# Side-chain preferences of a minibinder against a rhodanese-like protein

A loop histidine, accompanied by lysines, gives a polar edge to an otherwise largely hydrophobic, helical site on the target, a rhodanese-like protein from Desulfurobacteriaceae. The binder is a helical minibinder of 90 residues. All structures and outcomes below are computed predictions, and none has been tested experimentally.

Target sequence: MLKEKIMKMDIEFLASGGHKIGVDKFIELWKSGKAIMLDVRFKEEVNLCSFNFGINIPLDQLPQNLDKIPKDKLVATFCPEKIRATLAYAYLISEGFENVKILATSAADLADKIRPGLIRKLKESDR

Starting binder sequence: SFSISAIKDALKSFTDLDKNDEEIIEQFLARIFRKNKLSAEDAIKLALLFVVELYEAYYGDDSFSEEEVRAIRDFVYSRFSDESESEEDD

Structure prediction before any mutation:
Amino acid sequence: MLKEKIMKMDIEFLASGGHKIGVDKFIELWKSGKAIMLDVRFKEEVNLCSFNFGINIPLDQLPQNLDKIPKDKLVATFCPEKIRATLAYAYLISEGFENVKILATSAADLADKIRPGLIRKLKESDR
Amino acid sequence: SFSISAIKDALKSFTDLDKNDEEIIEQFLARIFRKNKLSAEDAIKLALLFVVELYEAYYGDDSFSEEEVRAIRDFVYSRFSDESESEEDD
């Protein structure tokens, strides 16, 4: 049987950006608990610059760690150069994940979004 | 197998891939294609996904129109169909 999920990647879907999500929308969903980032960078990269929006599973370890990825949240795949994030996206779709998108950001843009203003807003809780 | 080579060739037309990137891409595509028994048409859709994403990364947050995505697909398809010409009818 052919996998039906790859067939959804037609011209209209890709041109409309159906495969990706922007940083502002991702952060909104993440704050509400509806999205996580899947950072597929190597540990060496994460040791130099860590983002805490979800989980890190280096791409080469992804097939052995699918059980760590929630299927009931949006999974936004991330790497700074898109190749690994796109591979993770295609792979997760082929494995039956339905709520997956590529996080459309550079590392620099993502870092700019976590400036102290955002952190203060996240810490603004009642009491 | 030819589908993975065609995807890699299309990617090399749009970006510089080092040897490690090529190897990782090949390993993951092999997992997707052989486990799922994807057709050549499905391979073209995967190639299109990668070309679109790498081009968008180069241009920032630009999106391609449907016409542009169709042109990219037609380019990718030409790389896949060199060996698969069929002139035989029943």
């Amino acid at each position: 049987m052919l996998k039906e999920k790859i067939m959804k990647m037609d011209i209209e879907f890709l041109a409309s950006g159906g495969h990706k999500i922007g940083v502002d929308k991702f952060i909104e969903l993440w704050k509400s608990g509806k999205a996580i980032m899947l950072d597929v960078r190597f540990k060496e990269e994460v040791n130099l610059c860590s983002f805490n929006f979800g989980i890190n599973i280096p791409l080469d370890q992804l097939p052995q760690n699918l059980d760590k990825i929630p299927k009931d949240k949006l999974v936004a795949t991330f790497c700074p150069e898109k190749i690994r994030a796109t591979l993770a996206y295609a792979y997760l779709i082929s494995e039956g994940f339905e709520n997956v998108k590529i996080l459309a950001t550079s590392a620099a843009d993502l870092a700019d979004k976590i400036r102290p203003g955002l952190i203060r807003k996240l810490k603004e809780s009642d009491r | 197998s030819f589908s993975i080579s065609a995807i890699k060739d299309a990617l090399k037309s749009f970006t510089d891939l080092d040897k490690n990137d090529e190897e990782i891409i090949e390993q993951f595509l092999a997992r997707i294609f052989r486990k799922n028994k994807l057709s050549a048409e499905d391979a073209i859709k995967l190639a299109l996904l990668f070309v679109v994403e790498l081009y968008e990364a180069y241009y920032g947050d630009d999106s391609f129109s449907e016409e542009e995505v169709r042109a990219i697909r037609d380019f990718v398809y030409s790389r896949f169909s060199d060996e698969s010409e069929s002139e035989e009818d029943d």

In the starting design, binder E53 on helix 3 hydrogen-bonds to that histidine, target H19. Binder helix 2 lies against target L59, P63, L87 and Y91, while helix 4 covers target I11 and A15. Each design mutates the running best, which is initially this starting sequence.

## 1. S3K+D42M+K45R

The predicted effect of S3K+D42M+K45R is to improve binding over the running best. On helix 3, M42 keeps the aspartate's contact with target I6 and adds target K3. R45 retains the lysine's hydrogen bond to the backbone of target M7 and extends its packing to target I6. Binder position 3 makes no lasting contact before or after. Broader packing may explain the gain, though no mutation is isolated, and all three are carried forward.

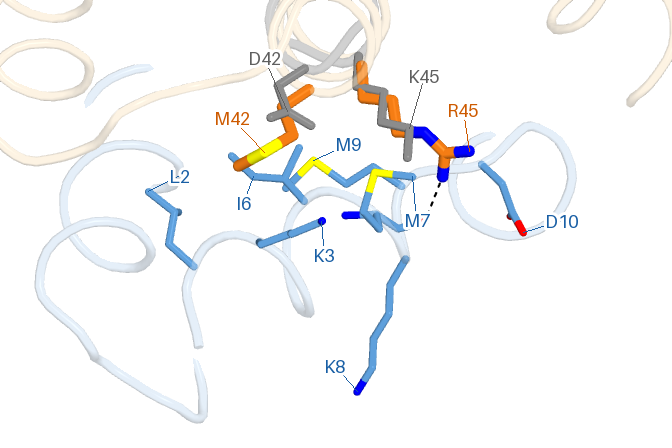
K45R and D42M near target K3, I6, M7 and M9, with old side chains gray, new ones orange and target residues blue. Throughout, dashed lines are the polar contacts of just the one model drawn; some don't hold up in repeat predictions, and the text doesn't count them.

## 2. F28V+N36Q+V69H

Under F28V+N36Q+V69H, predicted binding is severely impaired, and the binder cannot be placed reliably. In the running best, F28 on helix 2 spans target L59, P63, L87 and Y91, loop residue N36 touches target L2, and V69 on helix 4 meets target I11 and A15. Valine may be too small to replace the ring, and histidine too polar for its nonpolar neighbours.

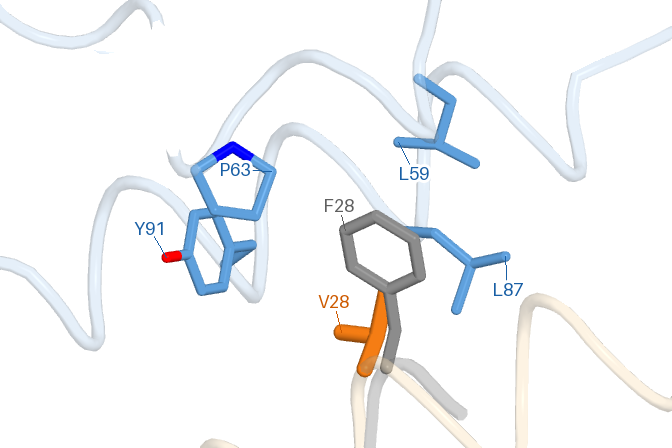
F28V beside target L59, P63, L87 and Y91.

## 3. I24V+R31L+I32N

Once I24V+R31L+I32N is introduced, the binder is expected to bind far more weakly, and its position becomes uncertain. All three mutations alter helix 2, where I24 normally rests on target L59 and L87, R31 on target P63 and Y91, and I32 on target A90, Y91 and S94. Shorter side chains and a polar asparagine plausibly cover this mostly hydrophobic surface poorly.

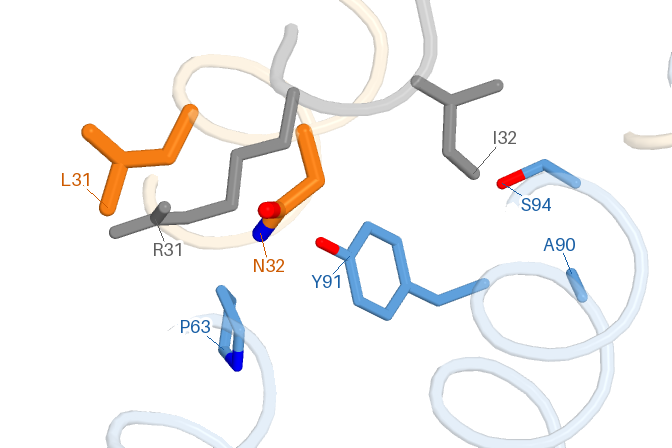
I32N and R31L beside target P63, A90, Y91 and S94.

## 4. I7V+N36K

The I7V+N36K variant's computed affinity sinks far below the running best, with no dependable binding geometry. Binder I7, on helix 1, has no stable target contact, and N36 meets only target L2. These contacts do not explain so large a loss.

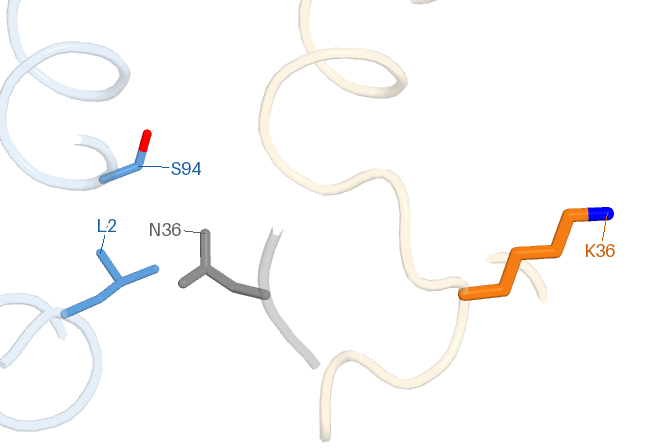
N36K near target L2 and S94, with the variant overlaid on the earlier design's pose.

## 5. E22I+F28L

Introducing E22I+F28L greatly lowers predicted affinity and leaves the complex poorly defined. Binder E22 makes no persistent target contact, whereas F28 covers the patch around target P63 and Y91. Leucine preserves hydrophobicity but lacks a flat aromatic face, so shape may matter here, although E22I could also contribute.

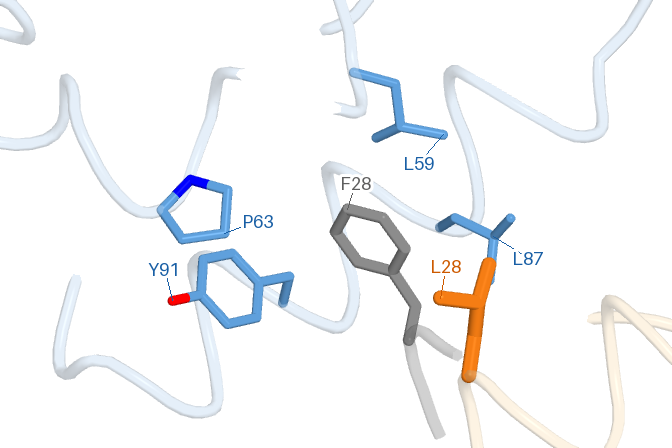
F28L among target L59, P63, L87 and Y91.

## 6. F50H+E53N+L54K

What F50H+E53N+L54K does to modelled binding is reduce it. On helix 3, N53 hydrogen-bonds to target T86 but gives up the glutamate's hydrogen bond to target H19 and its salt bridges with target K20 and K82. H50 touches target I83 instead of T86 and L87, and K54 loses the leucine's hold on target I83. New hydrogen bonds, including one from binder E56 to target H19, apparently fail to repay the lost charge pairing and packing.

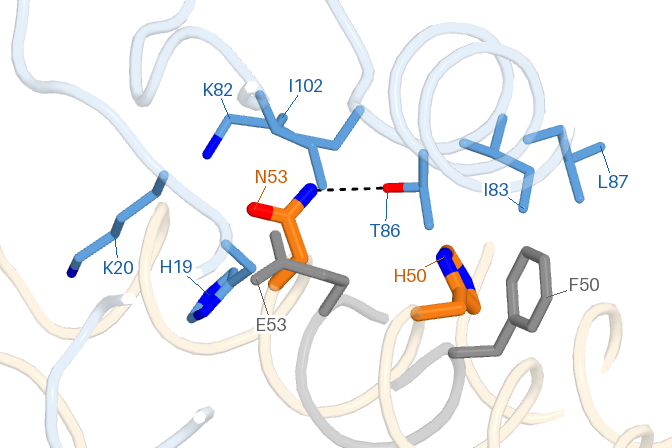
E53N and F50H with target H19, K20, K82, I83, T86 and L87.

## 7. N36K+E66A

Binding under N36K+E66A is predicted to be greatly impaired, and no trustworthy arrangement emerges. Alanine on helix 4 removes a negative charge near target E12, which should be favorable, but also shortens a side chain lying against target I11. N36K recurs from design 4, casting suspicion on the loop position beside target L2 without proving it responsible.

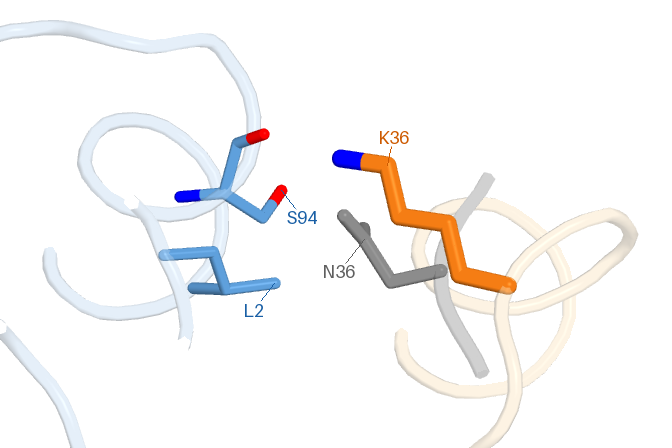
N36K superimposed on the earlier design's pose, beside target L2 and S94.

## 8. K12E+I32L

With K12E+I32L in place, the design becomes a weaker binder in the prediction. Binder position 12 stays off the interface. Whereas I32 fits against target A90, Y91 and S94, L32 only grazes S94, and nearby binder F28 and R31 lose target P63 and Y91, respectively. Isoleucine and leucine are isomers, which suggests that branching close to the backbone helps seat helix 2.

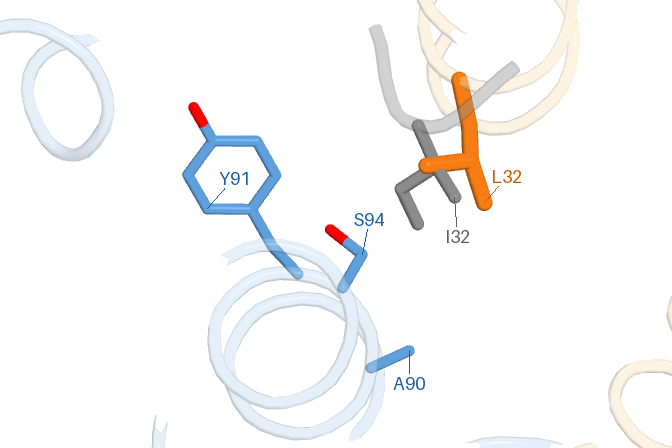
I32L facing target A90, Y91 and S94.

## 9. M42W+F50W

The affinity of M42W+F50W is predicted to fall below the running best. W42 keeps target I6 and trades target K3 for M9 and S94, while W50 adds target I83 to T86 and L87. Binder E53, however, no longer packs against target H19. The bulky indoles touch more of the target but may disturb the fit of helix 3.

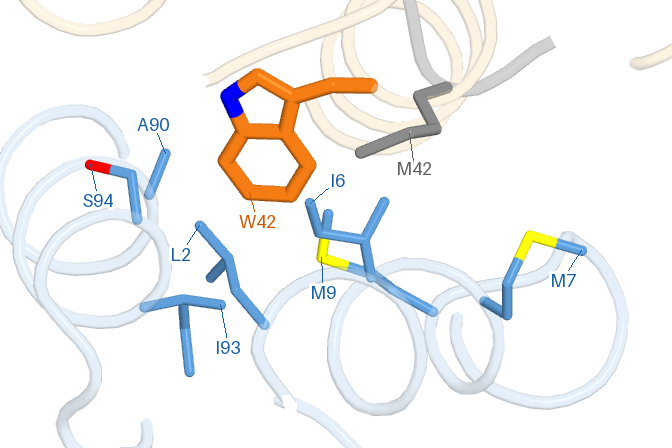
M42W near target I6, M9 and S94.

## 10. K35E+L46I+S65L

Introducing K35E+L46I+S65L sharply lowers computed affinity, and the binder finds no convincing placement. Loop residue K35 ordinarily forms a salt bridge with target E95, so glutamate could turn attraction into repulsion. L46I also reshapes a side chain resting on target I6, while S65L enlarges one that merely brushes target A15. Their contributions cannot be separated.

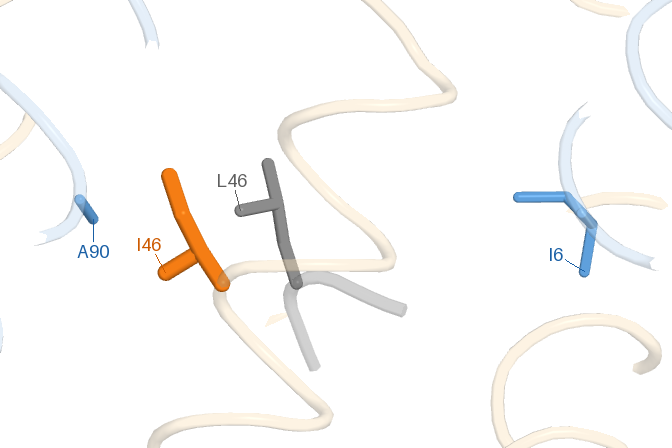
L46I with target I6 and A90.

## 11. E56R+R73I

The expected effect of E56R+R73I is a large reduction in binding, with the docking left unresolved. E56 on helix 3 pairs with target K20 and K82 in the running best, and arginine would plausibly repel both. On helix 4, R73I puts a short, branched side chain in place of the long, flexible one lying on target I11.

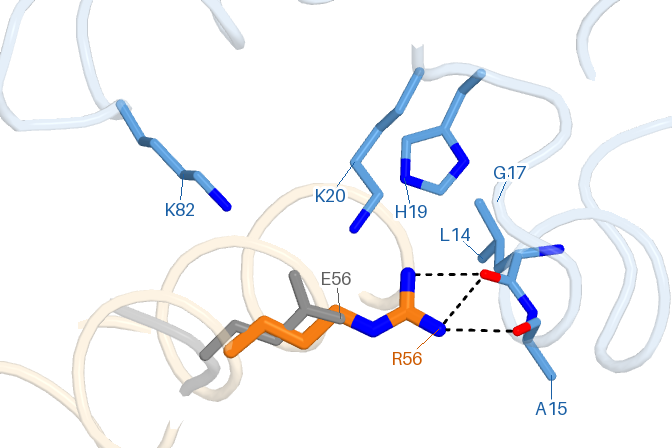
E56R near target H19, K20 and K82.

## 12. N36Q+L38I+E41D

Modelled binding under N36Q+L38I+E41D is strongly impaired, and no reliable complex results. Beforehand, binder N36 contacts target L2, L38 lightly touches target L2 and I6, and E41 lies against target M7. These modest contacts hardly explain such a response to conservative mutations, so the turn into helix 3 may be conformationally sensitive.

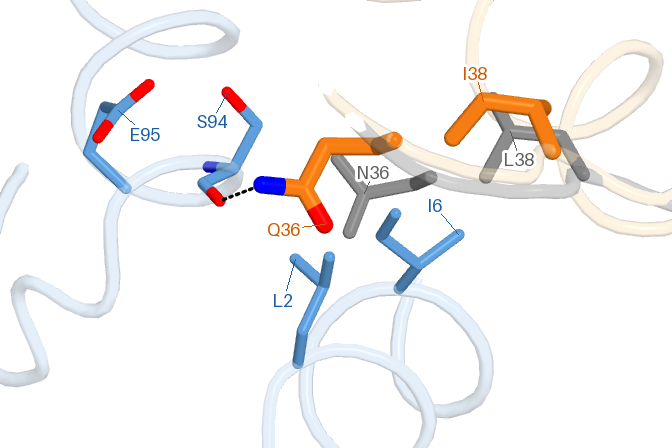
N36Q and L38I near target L2, I6, S94 and E95.

## 13. F50L+E56M

Once F50L+E56M is introduced, the design is predicted to bind more tightly. L50 keeps target T86 but releases L87. M56 only skims target K20, giving up the glutamate's salt bridges, and binder E53 loses its bridge to target K82. These losses do not account for the gain. Leucine may fit position 50 better than phenylalanine, histidine or tryptophan, but its effect is not isolated. Both mutations enter the running best.

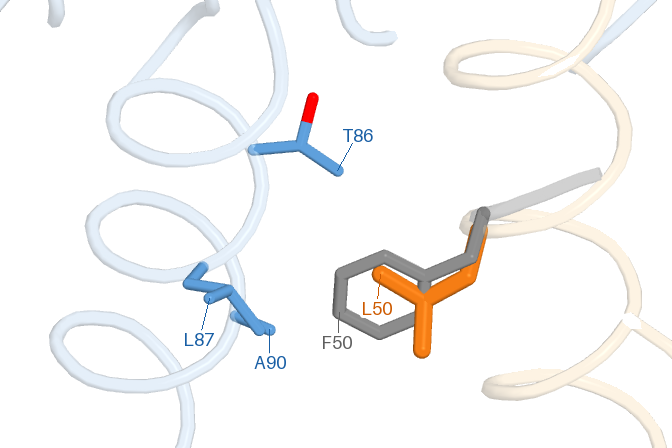
F50L beside target T86, L87 and A90.

## 14. M42E+E66K

The M42E+E66K variant's predicted affinity stays about level with the running best. E42 keeps target K3 and exchanges target I6 for M7. K66 remains on target I11 and E12, removing the like-charge pairing with the latter but losing target A15. Either both positions tolerate these charges or their effects cancel. Neither mutation is kept.

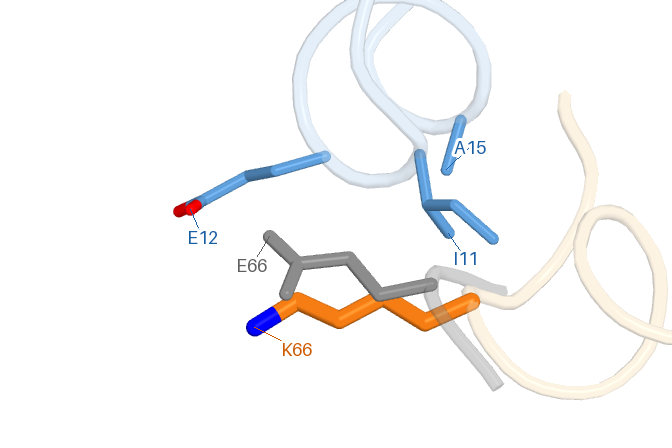
E66K facing target I11, E12 and A15.

## 15. Y55V+R73Q

Introducing Y55V+R73Q raises the binder's predicted affinity. Q73 preserves the arginine's contact with target I11, adds packing against target M7 and hydrogen-bonds to its backbone, a bond that the isoleucine side chain of design 11 cannot form. Binder position 55 has no lasting target contact in either form. Elsewhere, binder K37 takes over from K35 in pairing with target E95, and binder R45 reaches target D10. The glutamine amide is a plausible source of the gain, though V55 may act indirectly. Both are carried forward.

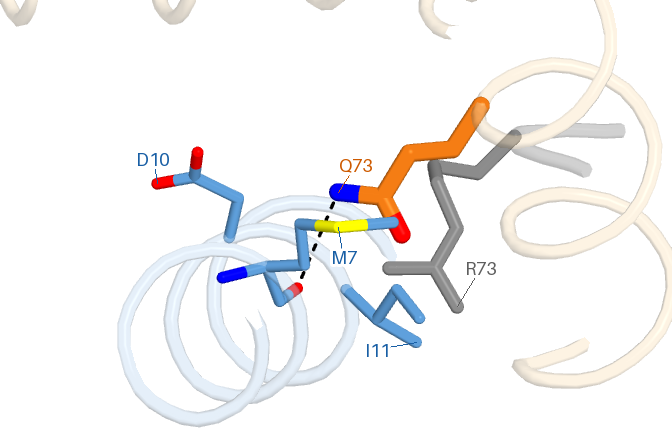
R73Q with target M7, D10 and I11.

## 16. A57N+E66Y

What A57N+E66Y does to predicted binding is reduce it greatly. N57 on helix 3 keeps the alanine's contact with target K82 and adds a hydrogen bond to the backbone of target E81. Y66 stays on target I11 but trades A15 for E12. Farther away, binder K37 and L38 lose target E95 and S94, as binder K35 regains its salt bridge. The larger side chains may unsettle the fit, but these exchanges do not explain the size of the loss.

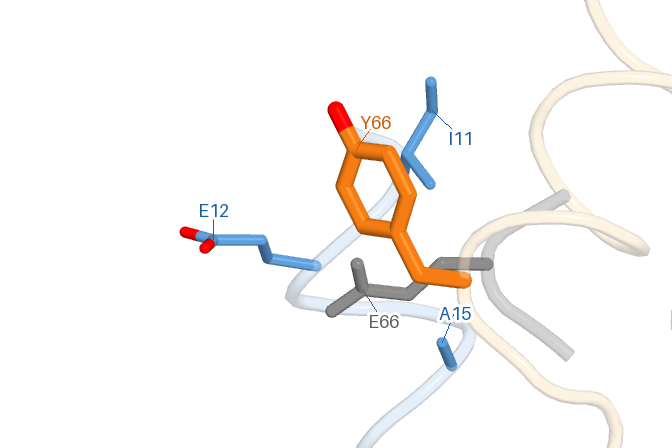
E66Y beside target I11, E12 and A15.

## 17. D18S+F28L

Under D18S+F28L, computed binding is severely impaired. Binder loop position 18 remains off the interface, and L28 touches the same target residues as the phenylalanine. The binder nevertheless shifts, with K37, L38 and R45 losing contacts to target E95, S94 and D10, respectively. Together with designs 2 and 5, this suggests that the aromatic ring helps position the whole binder.

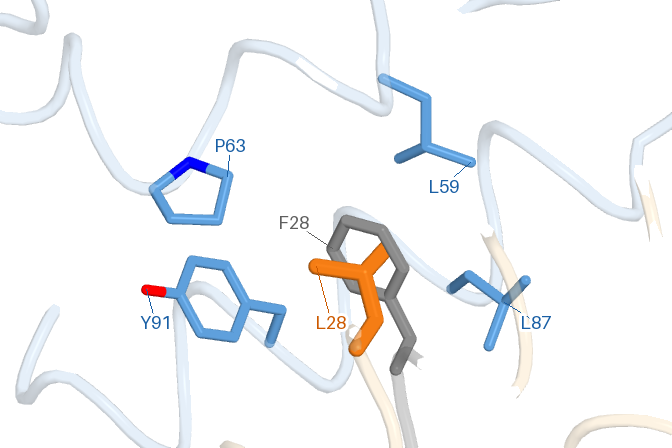
F28L against target L59, P63, L87 and Y91.

## 18. I24F+R45N

With I24F+R45N introduced, the design becomes a far weaker predicted binder of uncertain orientation. In the running best, I24 rests on target L59 and R45 forms a salt bridge with target D10. Short, neutral asparagine cannot supply that bridge, and phenylalanine may crowd helix 2 against the target.

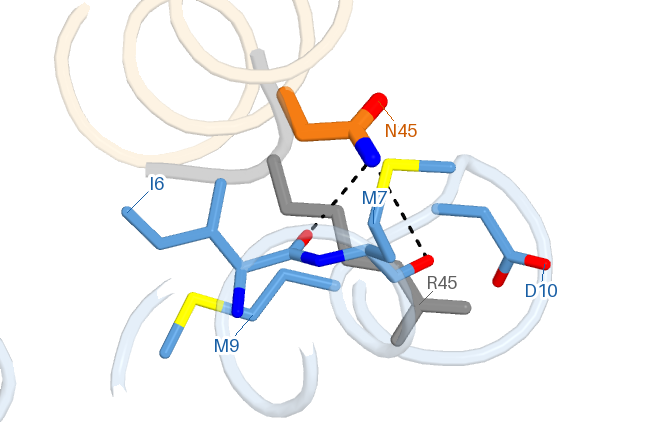
R45N near target I6, M7, M9 and D10.

## 19. D21K+L38Y+E41L

The affinity of D21K+L38Y+E41L is expected to drop far below the running best, and no credible bound position is found. Before mutation, D21 on helix 2 contacts target I83, L38 meets target S94, and E41 just reaches target I6. Tyrosine may overfill the loop contact, and the charge changes may disturb the binder itself, but the contacts single out no cause.

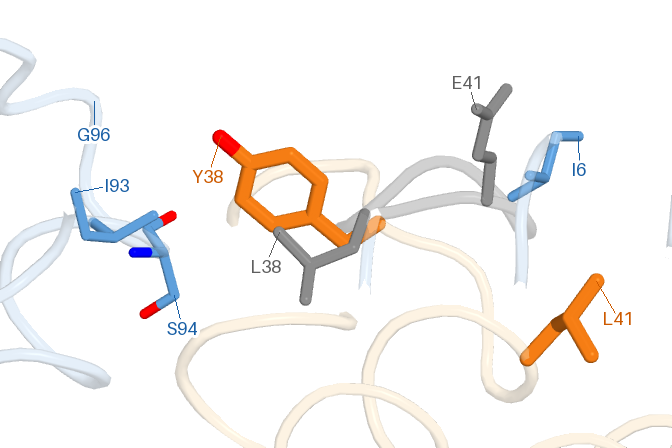
L38Y and E41L near target I6, I93 and S94, with the variant laid over the earlier design's pose.

## The final design and what the target favors

Design 15 is the best overall, combining S3K+D42M+K45R+F50L+Y55V+E56M+R73Q. It is predicted to bind far better than the starting design, through a confidently modelled interface.

Final binder sequence: SFKISAIKDALKSFTDLDKNDEEIIEQFLARIFRKNKLSAEMAIRLALLLVVELVMAYYGDDSFSEEEVRAIQDFVYSRFSDESESEEDD

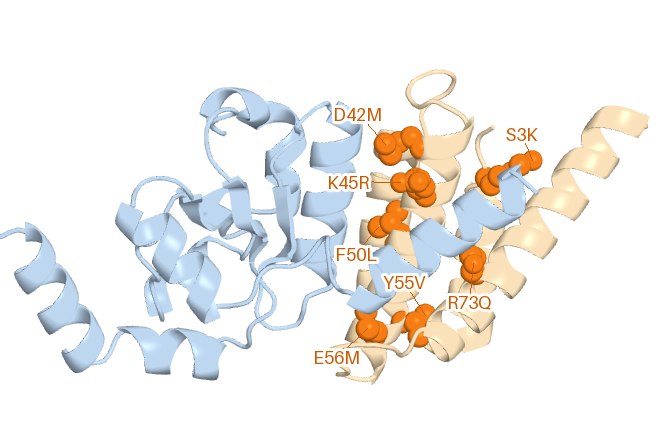
The final complex, with the target pale blue, the binder pale orange and side chains that differ from the start as orange spheres.

Because every design changes several residues, preferences at single positions remain inferences. On binder helix 2, the predictions favor aromatic F28 over target L59, P63, L87 and Y91, and β-branched I32 against target A90, Y91 and S94. On helix 3, they favor a long cation at 45 for target D10, leucines at 50 and 54 for the surface from target I83 to A90, and glutamate at 53 for target H19 and K20. On helix 4, they favor nonpolar V69 by target I11, L14 and A15, and glutamine at 73 for the backbone of target M7. Binder positions 42 and 66 accept glutamate and lysine together, although designs with large aromatics there fare worse.

The predictions disfavor shrinking binder F28, reshaping I32, making positions 50 and 54 polar, or placing a cation at 56 beside the target's lysines. They also argue for leaving the binder loop from K35 to L38 intact, since every design that alters it is predicted to bind far more weakly.